The target is a peptidase inhibitor of family I36 from Actinomycetes, possibly a single domain: MTSRILRVAATAGAAVALTAAGGLTATPASAASCYASGGNLYCGNDYNAGVYKFARFSNPSTGNPEGPIDRLHSTHSYFKCWKNGVRHGGGNTVWYYTYGDVSGAWGYVPASQVHTPTGSDPFPGVNIC

The starting antibody Fv, with its heavy (H:) and light (L:) chains each numbered sequentially and target residues left unprefixed, is: VH: EVQLQQSGAEIVRSGASVKLSCAASGFPSDNFKYHWVKQRPEQGLEWIGWIIPEFRRIAYAPKFQGKATMTADTSSNTAYLQLSRLTSEDTAVYFCNGIIYNPNGVMYDYWGQGTTLTVSS VL: DVLMTQTPLSLPVSLGDQASISCRSSQSLLLNNGINMLEWYLQKPGQSPKLLIYKASNRYSGVPDRFSGSGSGTDFTLKISRVEAEDLGVYYCFQRLHKPETFGGGTKLEIK

Predicted starting complex, target first:
Amino acid sequence: MTSRILRVAATAGAAVALTAAGGLTATPASAASCYASGGNLYCGNDYNAGVYKFARFSNPSTGNPEGPIDRLHSTHSYFKCWKNGVRHGGGNTVWYYTYGDVSGAWGYVPASQVHTPTGSDPFPGVNIC
Amino acid sequence: EVQLQQSGAEIVRSGASVKLSCAASGFPSDNFKYHWVKQRPEQGLEWIGWIIPEFRRIAYAPKFQGKATMTADTSSNTAYLQLSRLTSEDTAVYFCNGIIYNPNGVMYDYWGQGTTLTVSS
Amino acid sequence: DVLMTQTPLSLPVSLGDQASISCRSSQSLLLNNGINMLEWYLQKPGQSPKLLIYKASNRYSGVPDRFSGSGSGTDFTLKISRVEAEDLGVYYCFQRLHKPETFGGGTKLEIK
Repeated sequence: MTSRILRVAATAGAAVALTAAGGLTATPASAASCYASGGNLYCGNDYNAGVYKFARFSNPSTGNPEGPIDRLHSTHSYFKCWKNGVRHGGGNTVWYYTYGDVSGAWGYVPASQVHTPTGSDPFPGVNIC
Repeated sequence: EVQLQQSGAEIVRSGASVKLSCAASGFPSDNFKYHWVKQRPEQGLEWIGWIIPEFRRIAYAPKFQGKATMTADTSSNTAYLQLSRLTSEDTAVYFCNGIIYNPNGVMYDYWGQGTTLTVSS
Repeated sequence: DVLMTQTPLSLPVSLGDQASISCRSSQSLLLNNGINMLEWYLQKPGQSPKLLIYKASNRYSGVPDRFSGSGSGTDFTLKISRVEAEDLGVYYCFQRLHKPETFGGGTKLEIK
């Protein structure tokens, strides 16, 4: 259905996706719509995904927890590059670097909140930070 | 300095669609975010959504899902707002608002002059 | 949606008075890093809104120092120490932490 299928099929949806000429395409599918372009990842993500200053959940020197410095409000986002960080709930160490939607801060999103296909982190063709 | 120039006033029939434009000049950066804001006559401001064209990123207010479609053309630095199935509720001034944060978190904020849309029966 | 409640709705003043406008949000606007994602705008008749304050207390470039913002969490205040004629218009608070982003209902600053 919605399945993924979303495709959007092409018609109205795709037409809504509007102008490709440097414009945004309204591709609805989340995990199924991941692609790399120019070394960057374009992929679905959890609404309100946390953007962290460092690819970690706590300060290793003090043990103090560190929360996100920004969040993603879009559910299909641009990720500039990836790096290894702390292992997260997705079972790997891959974090994607992106621009936060709330305050414009750059930071890392754990791959567990990025809708890459199972086993495809780091996503092929995406630059290492 | 960035300046935002919006398209001229529109009078459009109920049921039709319209496409409003917001052209940026003066060097917008690749993280330039365009917001669209609606203001009905003698009423307050209402957020429609935003688009970051270079990052192919977009967010809509739920109320405007299906009513509004935002697009952009990065080669001409122009953002567009298409409104469909127009009704009298869509009669309003529509503003575009451009936002950048620099690496230190300083905000830069730019507003277009607004476009008046009148929906006639 | 986060409800942004401004008080008062209308604020009559004499030039030179201090003015104070309150904005209360139905949810905390405090991002995990301690920053409040609250803005204040002024819209003069027939004009676009203009940013005055961002992140609750940061004065936007070119905004006179008679404008100050304060508050945290759910309660925020904009103060004008000495109202001038160019300060008249409608003031809006705006939150951008929670989608959808929402404006307050506005406060009209006008001459007594």

All structures and outcomes here are computed predictions, not assay measurements.

Round 1 introduces H:I52->F and H:F55->Y in CDR-H2, where H:I52 rests on Y99 and H:F55 on Y78, Y99 and W106. The pair greatly weakens predicted affinity relative to the parent sequence, the best design so far. No reliable complex emerges; the larger side chains may crowd this aromatic patch.

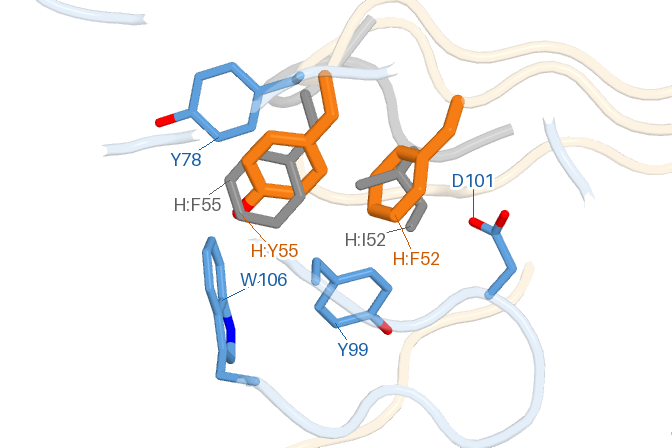
H:F55->Y and H:I52->F near Y78, Y99, D101 and W106, with old side chains gray, new ones orange and target residues blue. Here and below, any dashes link polar atoms that lie close in one sampled model; the text goes by what most predictions agree on, which may be fewer bonds.

Round 2 combines H:I51->L and H:P53->D, at positions without lasting target contact, with L:H98->K, where the histidine grazes H73. This yields a binder predicted to grip the target less firmly. The new residues make little or no contact, while hydrogen bonds from L:N32 to R71 and from L:N33 to the I69 backbone disappear, suggesting an indirect effect on loop placement.

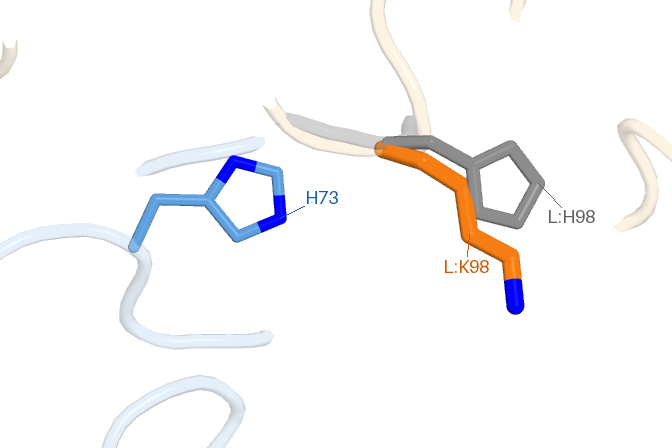
L:H98->K beside H73.

Round 3 pairs H:I51->L, off the contact surface, with H:I52->W, replacing the isoleucine against Y99. When these are modeled, the complex is severely destabilized, and no dependable pose remains. Since H:I51->L allows a pose in round 2, the likelier cause is again an oversized ring at H:52.

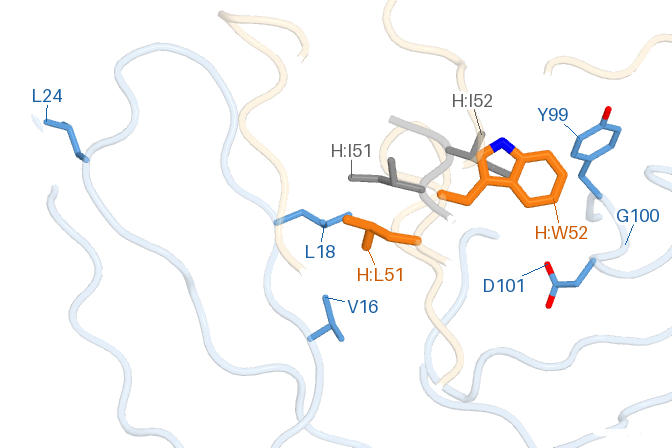
H:I52->W and H:I51->L with Y99, G100, D101 and other target residues.

Round 4 tests H:E54->G and L:N32->Y. The glutamate brushes Y42, while the CDR-L1 asparagine lies against G67 and P68 and hydrogen-bonds to R71. The variant looks like a better binder in the model, and it becomes the parent sequence. L:Y32 stretches along E66 to I69 and hydrogen-bonds to the G67 backbone, while H:G54 has no persistent contact. Broader loop coverage may outweigh the lost bond to R71 and L:N33's lost hold on I69, though the glycine could also contribute.

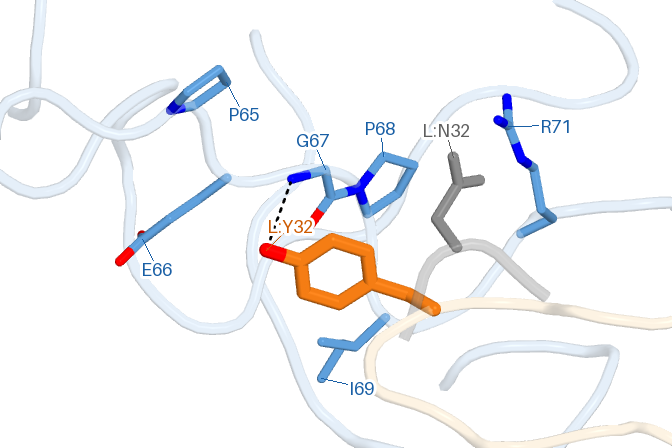
L:N32->Y along P65 to I69 and R71.

Round 5 makes L:L97->G and L:K99->Y in CDR-L3, where the leucine's backbone hydrogen-bonds to H73 and the lysine lies against Y47 and H73. Predicted affinity goes down. L:Y99 keeps the lysine's partners, but L:G97 only skims H73 and V102, perhaps because a more flexible backbone cannot hold the hydrogen bond.

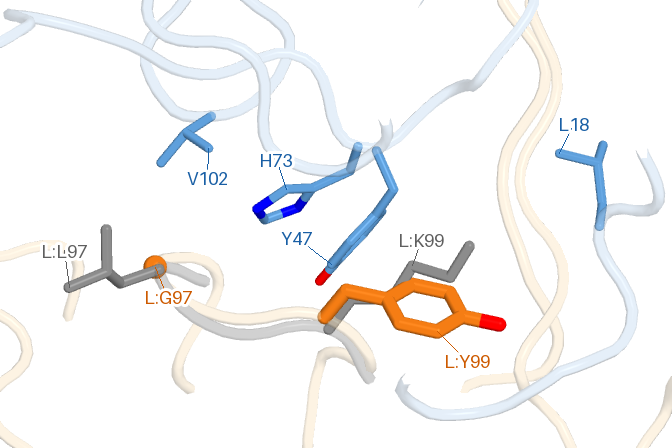
L:K99->Y and L:L97->G with L18, Y47, H73 and V102.

Round 6 combines H:R57->D with L:L97->F, at the position bonded to H73. The arginine forms a salt bridge with D101, hydrogen-bonds to T98 and the Y78 and Y99 backbones, and touches S74 and S77. Once these are introduced, the predicted interaction weakens sharply. The binder shifts, and H:D57 reaches only S74 and T75, whereas L:F97 keeps its backbone bond and adds V102. The short, acidic side chain, unable to pair with D101, is the probable cause.

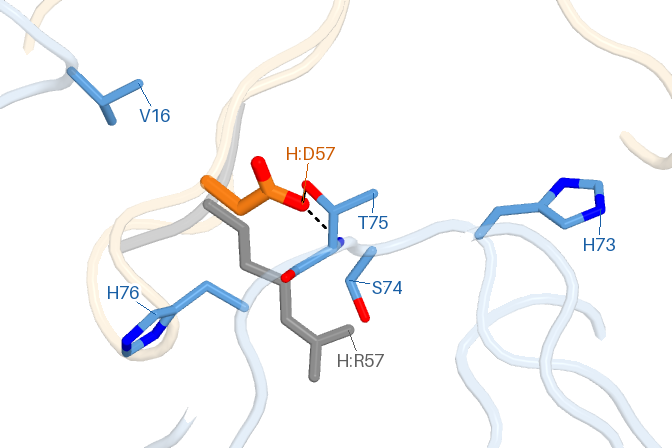
H:R57->D near S74, T75 and H76, with the parent superimposed on the variant's pose.

Round 7 tests H:N31->V, L:Y32->W and L:L97->F, whose original residues contact Y99, the E66 to I69 loop and H73, respectively. These leave predicted affinity about as is, and none is retained. H:V31 still meets Y99, L:W32 covers only E66 and G67, and L:F97 adds V102. Small gains and losses may cancel, and the tolerance of L:F97 further implicates H:D57 in round 6.

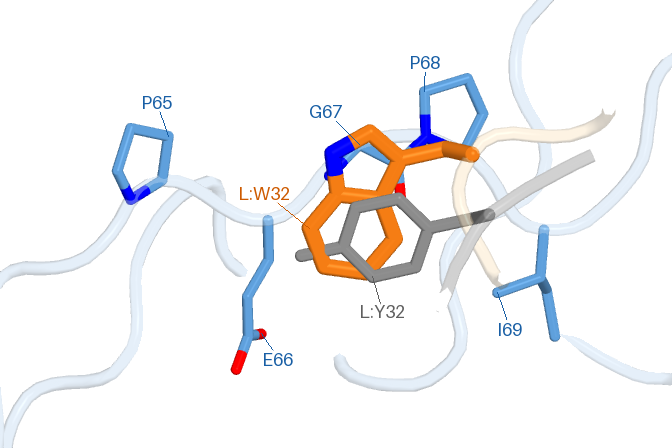
L:Y32->W along P65 to I69.

Round 8 introduces H:F55->H, H:P103->R and L:K99->V. The phenylalanine sits on Y78, Y99 and W106, the CDR-H3 proline has no regular target contact, and the lysine meets Y47 and H73. The resulting binder is predicted to grip more firmly, and all three mutations carry forward. H:H55 stays on Y78 and Y99, H:R103 remains clear of the target, and L:V99 keeps both partners while adding a backbone hydrogen bond to Y47. The β-branched valine may steady that loop, but the gain cannot be assigned to one mutation.

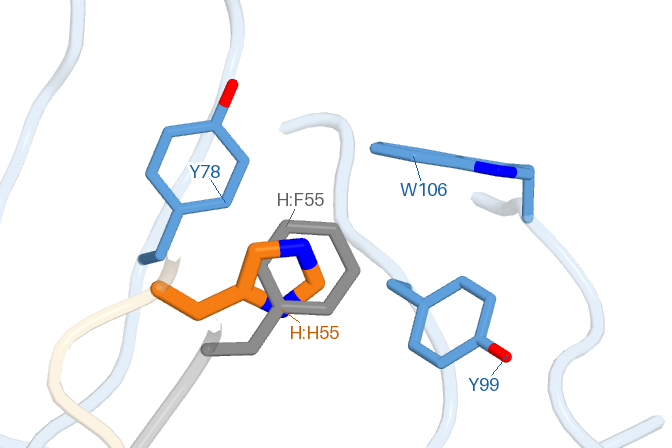
H:F55->H among Y78, Y99 and W106.

Round 9 makes H:N31->T, beside Y99, and H:Y101->F, where the CDR-H3 tyrosine lies over S103 and G104. When these are modeled, the complex is essentially unaffected, so the parent sequence stands. Both replacements keep the same contacts, suggesting that the tyrosine hydroxyl adds little.

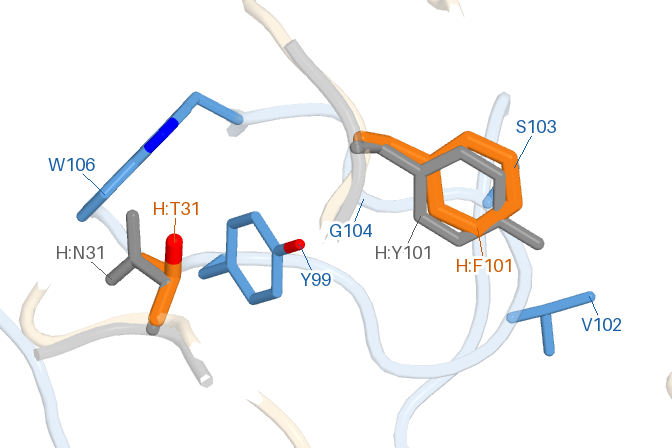
H:Y101->F and H:N31->T with Y99, V102, S103, G104 and W106.

Round 10 pairs H:R57->I with L:R96->H. The heavy-chain arginine bonds to D101, S74 and the Y99 backbone, whereas the light-chain one only grazes H73 and V102. The variant looks like a far worse binder in the model. L:H96 remains marginal, but H:I57 merely rests on S74 and S77, the pose moves, and H:R56 loses its hydrogen bond to Y35. Like aspartate, isoleucine lacks the reach and positive charge that D101 appears to require.

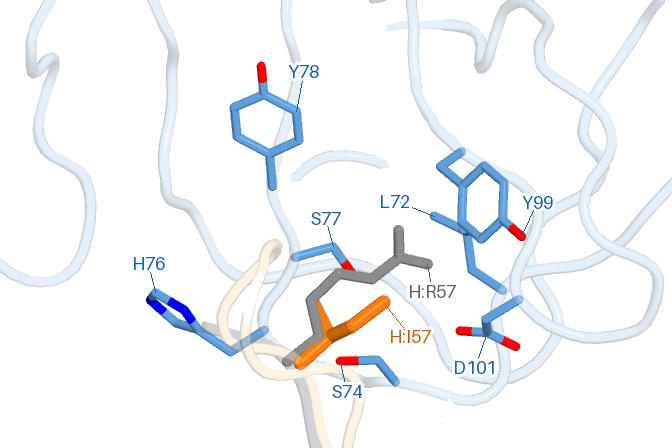
H:R57->I near S74, S77, Y78, Y99 and D101.

Round 11 combines H:N31->T, beside Y99, with H:R57->K, at the salt bridge to D101. Predicted affinity goes up, and this variant becomes the parent sequence. H:T31 stays on Y99, while H:K57 preserves the salt bridge and the bond to the Y99 backbone. The neutral result with H:N31->T in round 9 points toward the slimmer lysine, though the contacts do not clearly explain the gain.

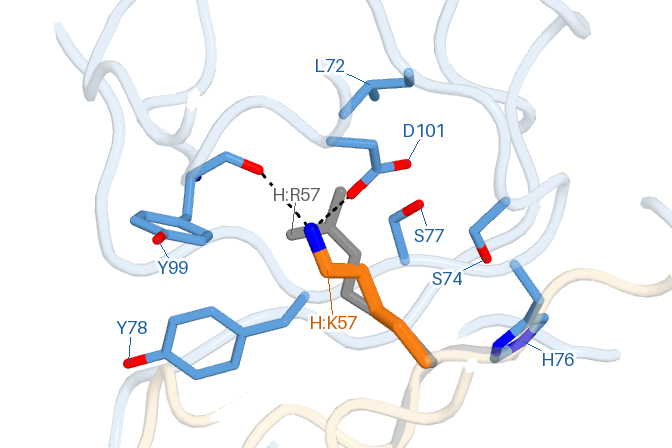
H:R57->K near S74, S77, Y78, Y99 and D101.

Round 12 tests H:T31->F and H:W50->N, whose original residues lie against Y99 and D101, respectively. Once these are introduced, the modeled interaction weakens greatly. H:F31 reaches Y99 and W106, and H:K33 gains a salt bridge with D101, but H:N50 makes no lasting contact and H:Y101 leaves S103 and G104. Removing the tryptophan may leave a cavity, or the added ring may displace CDR-H3.

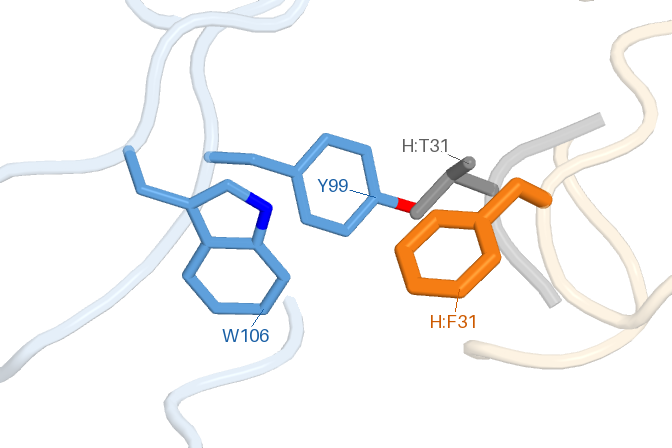
H:T31->F beside Y99 and W106.

Round 13 makes H:K33->D, H:K57->R and L:R96->G. H:K33 hydrogen-bonds to the D101 backbone, H:K57 pairs with its side chain, and L:R96 skims H73 and V102. These greatly weaken predicted affinity, leaving no credible pose. Earlier parents accommodate H:R57, so repulsion between H:D33 and D101 is a likelier cause, although the glycine may also loosen CDR-L3.

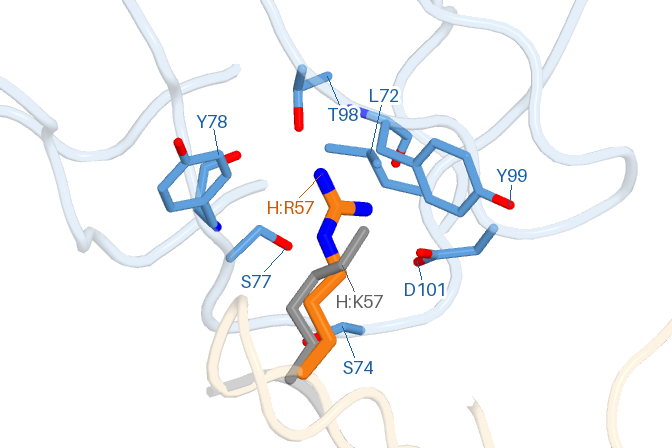
H:K57->R near S74, T98, Y99 and D101, with the variant superimposed on the parent's pose.

Round 14 combines H:T31->V, H:Y101->F and L:Y32->W, whose original residues now contact Y99, the S103 and G104 pair, and I69, respectively. This yields a binder predicted to grip about as firmly, and the parent sequence is kept. The heavy-chain replacements retain their partners despite a shifted pose. L:W32 spreads over P65 to P68, possibly offsetting L:L31's loss of I69, D70 and V102.

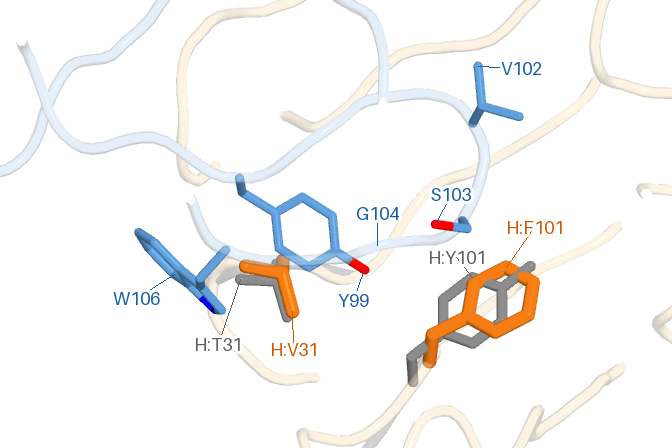
H:Y101->F and H:T31->V near Y99, S103 and G104, with the parent superimposed on the variant's pose.

The best design comes from round 11 and carries H:N31->T, H:E54->G, H:F55->H, H:R57->K, H:P103->R, L:N32->Y and L:K99->V. It is predicted to bind far better than the start, through a confidently modeled interface: VH: EVQLQQSGAEIVRSGASVKLSCAASGFPSDTFKYHWVKQRPEQGLEWIGWIIPGHRKIAYAPKFQGKATMTADTSSNTAYLQLSRLTSEDTAVYFCNGIIYNRNGVMYDYWGQGTTLTVSS VL: DVLMTQTPLSLPVSLGDQASISCRSSQSLLLYNGINMLEWYLQKPGQSPKLLIYKASNRYSGVPDRFSGSGSGTDFTLKISRVEAEDLGVYYCFQRLHVPETFGGGTKLEIK

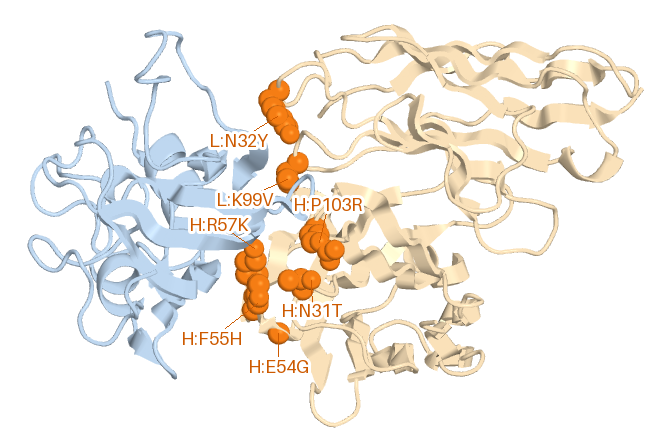
The whole final complex, with the target pale blue, the binder pale orange and side chains that differ from the start as orange spheres.

The predictions favor a binder that surrounds D101 with a long, positive side chain at H:57, lysine at H:33 and tryptophan at H:50. The aromatic patch around Y99 suits compact residues: threonine, valine or asparagine at H:31, isoleucine at H:52, and histidine or phenylalanine at H:55. Tyrosine or phenylalanine at H:101 covers S103 and G104. On the light chain, the model favors an aromatic L:32 against the loop ending at I69, leucine or phenylalanine at L:97 with its backbone bonded to H73, and valine at L:99 against Y47. Although no mutation is tested alone, the predictions argue against acidic residues facing D101, an uncharged H:57, large rings at H:52, a small H:50, and glycine at L:96 or L:97.